Scientist: A phenylalanine sits among leucines and isoleucines on a helical face of our target, an anti-sigma factor antagonist from Alphaproteobacteria. The binder is an antibody Fv, numbered sequentially along each chain.

Target: MMESQTIGEMRVLSLTGRLDSINAAEMEAAIVAEIREGAVRLVLDCSGLTYVSSAGLRVFLVVAKRMREIGGRVILAGLAPSVKEVFAISGFLQILTVCETRDDAIAMYEQEAAR

Starting design: VH: EVQLVESGGGLVQPGGSLKLSCAASGFTFSSYFMNWVRQAPGKGLEWVARILSKLLDGDTYYADSVKDRFTISRDDSKNTAYLQMNNLKTEDTAVYYCARLPYGNPNVNAYWGQGTLVTVSS VL: QTVVTQEPSLTVSPGGTVTLTCGSSTGDVDEFNSANWVQQKPGQAPRGLIGSTSKRNSGTPARFSGSLLGGKAALTLSGVQPEDEAEYYCLLVGFDDYVFGGGTKLTVL

Predicted structure:
């Protein structure tokens, strides 16, 4: 399940439930559609995610690569501790920017905009 | 000290089966992806299979050359990874290494076992 | 069906500098298919040298450095020692696949 909100020049996508092999393709397509609509400053609020499979992790990598291709950025927020541990060990933190909360991610973009 | 020790290699006829073991120590085994890599005599390294950590339900991935014949598995309570090899062919003759290969984390070193020889010959 | 390409062989004098390269058939090497460098001396098991394109493994001598060069991964040895004579494999690591190059035989003469 995904809900979209625009805050200034940021697009905040709230992800809820499970992100697994059953729904990964649909979730990826929904996020990519937001990118095509011009979302260059993207926040993925993952605080509502209860589970992420290997197929779900791939979604995050695809999104990060697409954002780099358009000169944009994605920040993930609110990841459960177990998901963060997998990201750390697997090396996703070298590719993905992670914050504790969606407010932290928004603040990061606001600091960049003030330059 | 990280150690990986392979065992279970040997001589087997074409069509036969073997099960390799990789005993791990010196790290939290259940948190890491594990790999099998092989090297045919006089040839380069070839990745064979990967099993993800328990947090990702131990999902498995295989090279096309071994898909449907080989099965990677793990037993986290024994800190051991396995490679079940069925329907072996002469082109499967190689030294088989167990390896902890970094996915992309700069703070995770690659570690290799000493290898176990599998010979598939009539 | 990614192919990873390395120079088949290179020769360097002791104390010299040599650069080994690692290219992918599917595009540039980047953070999404990062490079790992593996050393194998005759009769020995492989040994990891560099991960995540540029990070030296614990115990890797400082004369080894990893970088990106023109869309390829590069392993540079500065001040080469006789014991560096070995085969060097590049491993490109993506989410879905791990692909080894054919290896570079480095001769120190």

Colleague: That is target Phe92, and VH Tyr103 and VL Phe95 rest against it. Residues without a VH or VL label belong to the target. All the structures and outcomes here are computed predictions, not measurements.

Scientist: Explain what VH S31D together with VL F95Y does to binding.

Colleague: The pair severely impairs predicted binding. VH Ser31 only grazes Glu85 and Ile89, while VL Phe95 nestles against Ser54, Leu57, Arg58, Leu61 and Phe92. A new charge near Glu85 or a buried hydroxyl could each hurt, but the variant has no reliable pose, and neither change can be singled out.

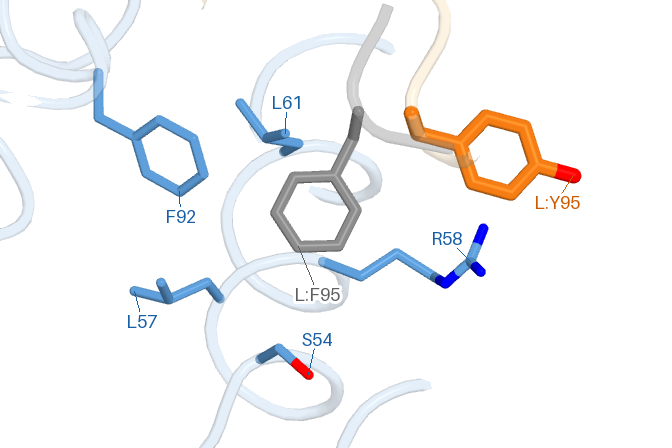
VL F95Y overlaid on the earlier pose, with the old side chain gray, the new one orange, and target Ser54, Leu57, Arg58, Leu61 and Phe92 blue. The close-ups each come from a single predicted structure, whose polar contacts are dashed; the text counts only contacts that most of the models share.

Scientist: So if I introduce VL F32Q, does binding go down?

Colleague: Yes, predicted binding drops sharply. This CDR-L1 ring lies against Ala64, Lys65, Arg68 and Ile95. Glutamine leaves the pose uncertain, perhaps because its amide poorly covers their nonpolar portions.

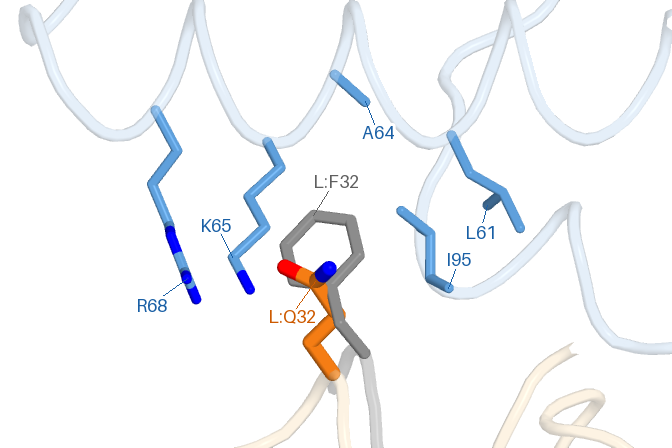
VL F32Q overlaid on the earlier pose, with target Leu61, Ala64, Lys65, Arg68 and Ile95.

Scientist: What does VL F32I do to affinity?

Colleague: It greatly lowers predicted affinity, again without a dependable pose. Isoleucine is hydrophobic too, so the same patch probably needs the ring's reach or flat shape.

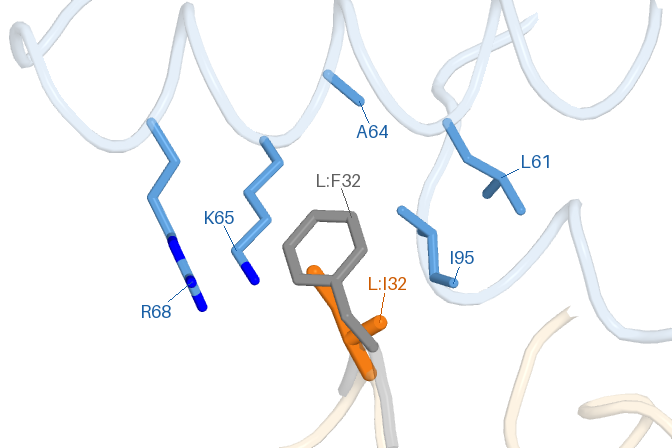
VL F32I overlaid on the earlier pose, with target Leu61, Ala64, Lys65, Arg68 and Ile95.

Scientist: Suppose I introduce VH N109P. What happens?

Colleague: Modelled binding decreases steeply, and the pose becomes unreliable. This CDR-H3 asparagine has no consistent target contact to explain that. Proline may distort the loop by restricting its backbone.

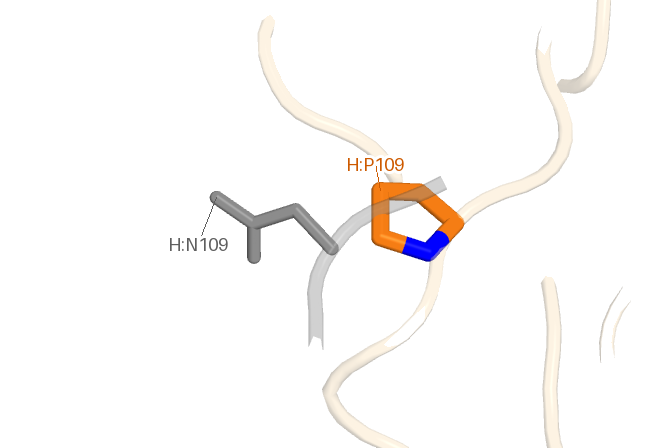
VH N109P, with no target residue near enough to draw.

Scientist: Can VH D59Y with VH V108I out-bind the current lead?

Colleague: No, it is predicted to fall far short. VH Asp59 in CDR-H2 hydrogen-bonds to Ser54, and VH Val108 in CDR-H3 brushes Ile89. The variant cannot be placed with confidence, and this step alone cannot separate the changes.

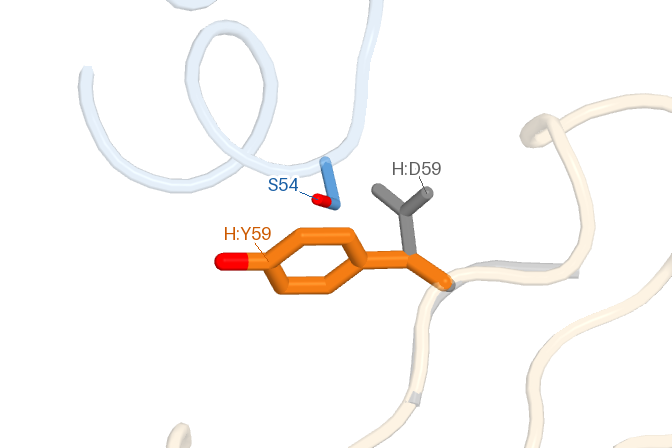
VH D59Y overlaid on the earlier pose, with target Ser54.

Scientist: Explain what VH D59Y does alone.

Colleague: It badly impairs predicted binding and leaves the pose unresolved, even without VH V108I. A bulky ring probably cannot replace the compact carboxylate beside Ser54.

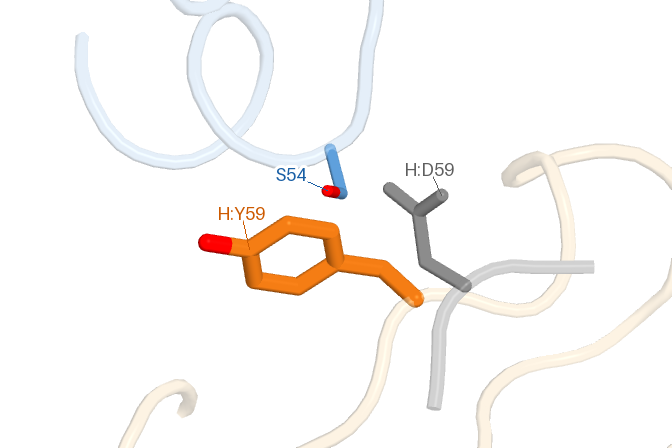
VH D59Y beside target Ser54.

Scientist: If I introduce VH F33Y, does binding go down?

Colleague: Yes, computed binding drops. This CDR-H1 phenylalanine rests on Ser90. There may be little room for an added hydroxyl, though the variant's pose is too uncertain to tell.

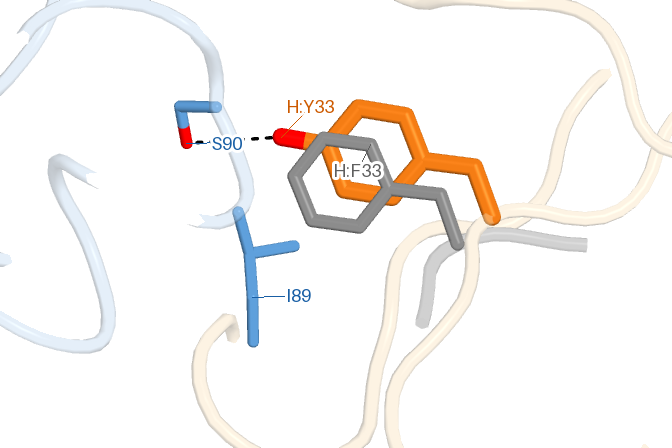
VH F33Y with target Ile89 and Ser90.

Scientist: What does VL E31W do to affinity?

Colleague: It lowers predicted affinity a great deal. The glutamate forms a salt bridge with Arg68 and leans on Ile95. Tryptophan yields no trustworthy pose, plausibly because extra bulk cannot make up for the missing charge.

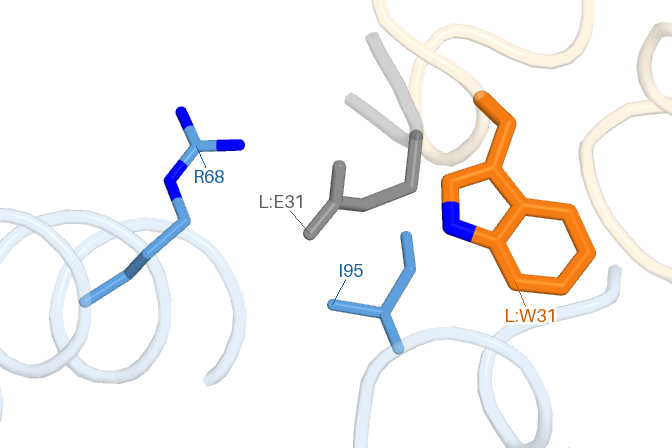
VL E31W overlaid on the earlier pose, with target Arg68 and Ile95.

Scientist: Say I introduce VH S53A. What happens?

Colleague: Predicted binding increases, making this the current lead. The CDR-H2 serine has no lasting target contact, whereas alanine grazes Ile89, and nearby VH Leu55 now packs against Ile89 too. Removing the hydroxyl may help the loop settle on this nonpolar side chain.

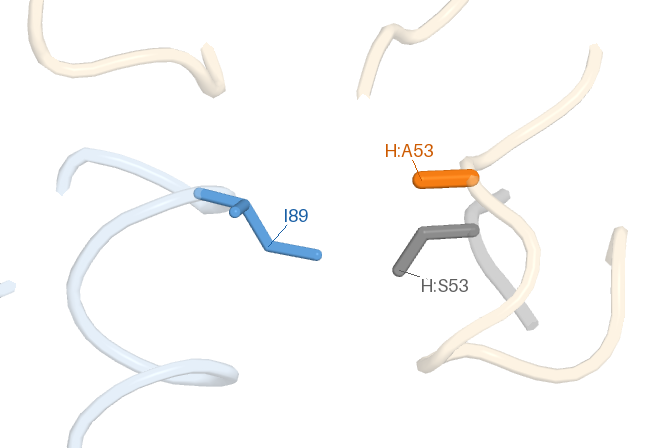
VH S53A beside target Ile89.

Scientist: Can VH G104Y out-bind the current lead?

Colleague: Yes, by a wide predicted margin, so it is carried forward with VH S53A. The CDR-H3 glycine hardly reaches Gly91. Tyrosine covers Leu61, Gly91, Phe92 and Ile95, and its backbone hydrogen-bonds to that of Ser90. VH Asn105 also gains a bond to the Ile89 backbone. The ring seems to fill a vacant hydrophobic patch.

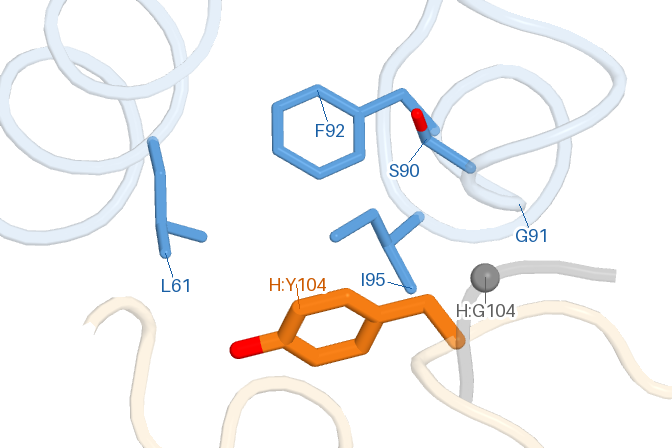
VH G104Y, with the old binder overlaid on the new pose, near target Leu61, Ser90, Gly91, Phe92 and Ile95.

Scientist: Explain what VL D30K does to binding.

Colleague: It strongly impairs modelled binding. The CDR-L1 aspartate forms a salt bridge with Arg68, while lysine makes no stable contact and the pose changes. Reversing the charge probably turns attraction into repulsion.

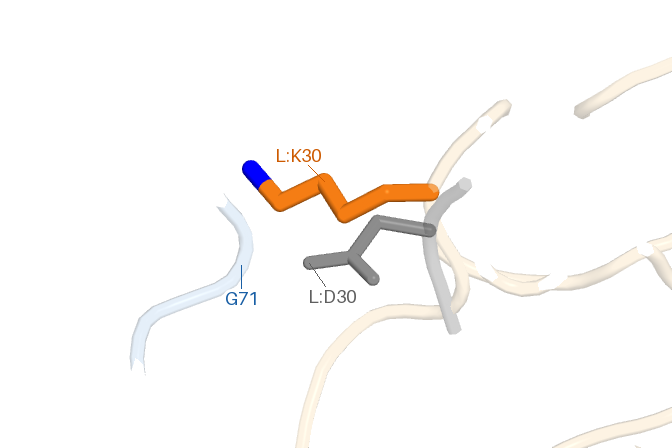
VL D30K, with the old binder overlaid on the new pose, near target Gly71.

Scientist: So if I introduce VH Y104H, does binding go down?

Colleague: No, predicted binding holds about steady, and the current lead keeps tyrosine. Histidine touches the same patch and retains the backbone bond to Ser90, suggesting that either flat ring can serve.

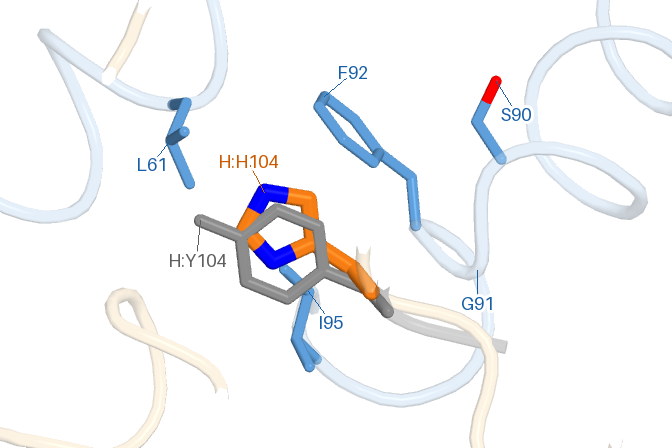
VH Y104H with target Leu61, Ser90, Gly91, Phe92 and Ile95.

Scientist: What does VH L55G do to affinity?

Colleague: It lowers expected affinity. Leucine lies across Glu85, Val86 and Ile89, while glycine only skims the latter two. VH Asn105 also loses its bonds to the Ala88 and Ile89 backbone, so the leucine may help seat the binder on this helix.

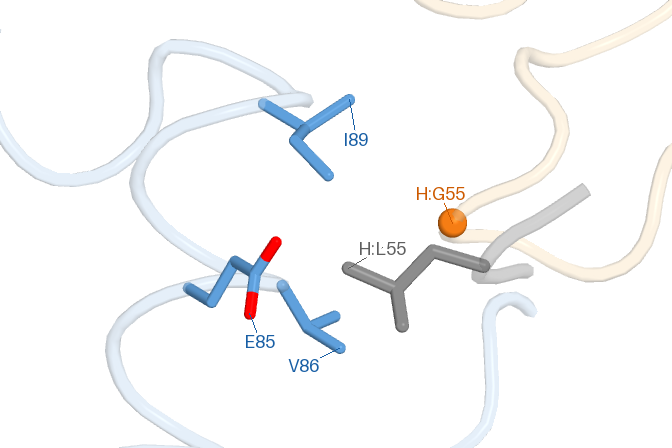
VH L55G with target Glu85, Val86 and Ile89.

Scientist: Suppose I introduce VH A53N. What happens?

Colleague: Predicted binding decreases. Both residues just brush Ile89, so the contacts don't explain it. With alanine ahead of both serine and asparagine, the position appears to prefer something small and nonpolar.

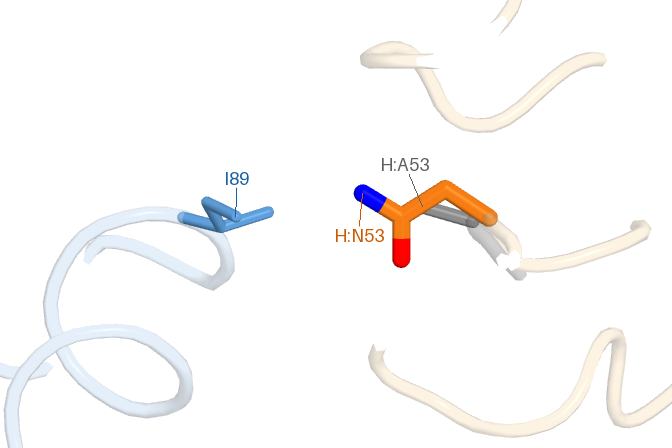
VH A53N beside target Ile89.

Scientist: Can VH L56V with VL D96E out-bind the current lead?

Colleague: Yes, it is predicted to, and both changes are kept. Valine holds on to Ser54 and Val86 but gives up Leu57. In CDR-L3, the aspartate scarcely reaches Arg58, whereas the longer glutamate forms a salt bridge. VH Asp57 also trades its hydrogen bond to Tyr51 for bonds to Ser54. Better reach and a reseated CDR-H2 could both contribute, so neither change gets sole credit.

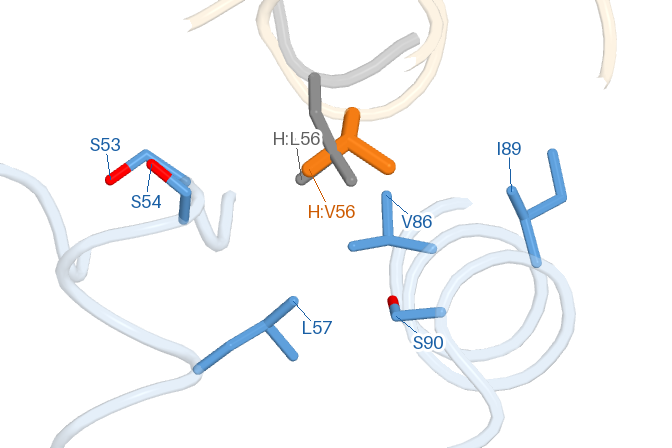
VH L56V with target Ser53, Ser54, Leu57, Val86, Ile89 and Ser90.

Scientist: Explain what VH D57L does to binding.

Colleague: It greatly impairs computed binding. Aspartate hydrogen-bonds to both the side chain and backbone of Ser54. Leucine rests against Tyr51 instead, which apparently cannot repay those lost bonds.

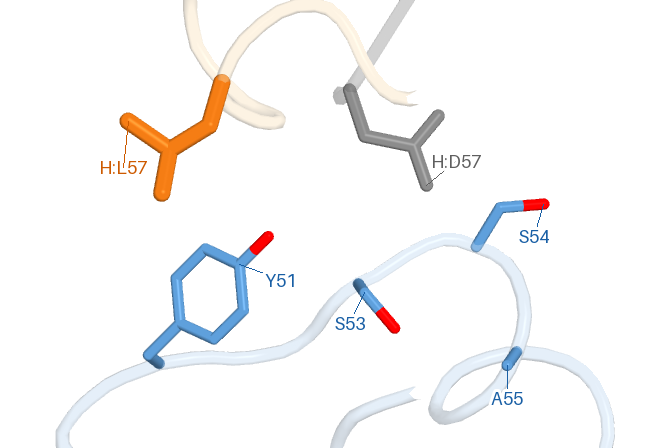
VH D57L with target Tyr51, Ser53, Ser54 and Ala55.

Scientist: If I introduce VH L52D, does binding go down?

Colleague: Yes, predicted binding drops steeply. Leucine only grazes Ser54, and aspartate hydrogen-bonds to it, but VH Asp57 loses a bond and its packing there, and VH Phe33 loses Ser90. Another carboxylate near VH Asp57 and VH Asp59 may disrupt their arrangement.

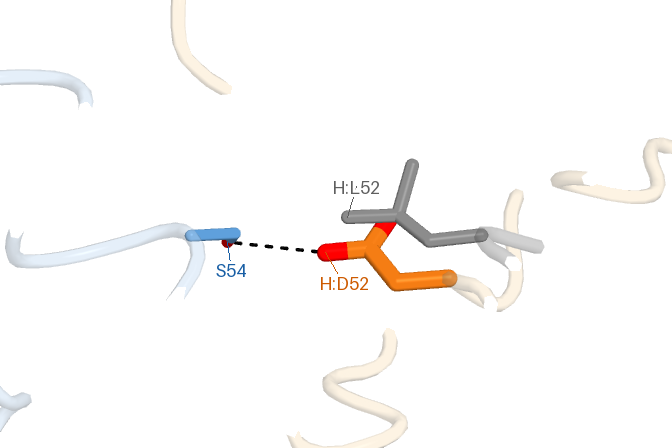
VH L52D beside target Ser54.

Scientist: Which design comes out best overall?

Colleague: The one carrying VH S53A, VH L56V, VH G104Y and VL D96E, which is predicted to bind far better than the start, in a confident pose.

Its sequence is: VH: EVQLVESGGGLVQPGGSLKLSCAASGFTFSSYFMNWVRQAPGKGLEWVARILAKLVDGDTYYADSVKDRFTISRDDSKNTAYLQMNNLKTEDTAVYYCARLPYYNPNVNAYWGQGTLVTVSS VL: QTVVTQEPSLTVSPGGTVTLTCGSSTGDVDEFNSANWVQQKPGQAPRGLIGSTSKRNSGTPARFSGSLLGGKAALTLSGVQPEDEAEYYCLLVGFEDYVFGGGTKLTVL

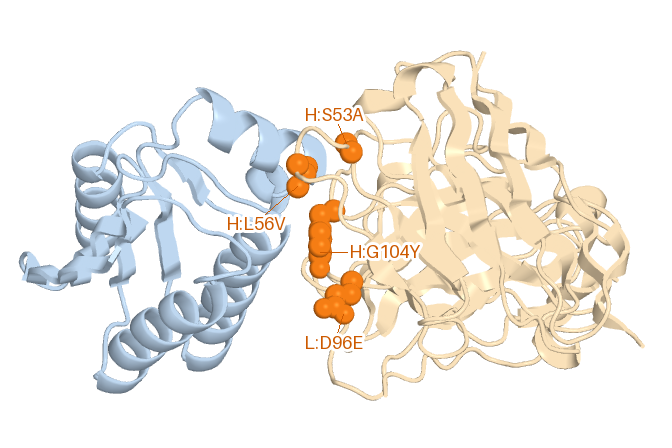
The whole final complex, with the target pale blue, the binder pale orange and the side chains that differ from the start as orange spheres.

Scientist: So what does this target want from a binder?

Colleague: The predictions favor rings over the hydrophobic patch of Leu61, Phe92 and Ile95: tyrosine or histidine at VH 104, alongside VL Phe32 and VL Phe95. Around Ile89, they favor nonpolar residues, namely VH Phe33, VH Leu55 and a small VH Ala53. Acidic side chains supply the polar contacts, with VL Asp30 and VL Glu31 facing Arg68, VL Glu96 reaching Arg58, and VH Asp57 and VH Asp59 bonding to Ser54.

They disfavor replacing the acidic partners of Arg68 or Ser54 with hydrophobic or positive residues, removing the ring at VL 32, and stripping the side chain from VH 55. They also weigh against a hydroxyl on VH Phe33, proline at VH 109, and an extra acid at VH 52, even though that acid makes a hydrogen bond of its own.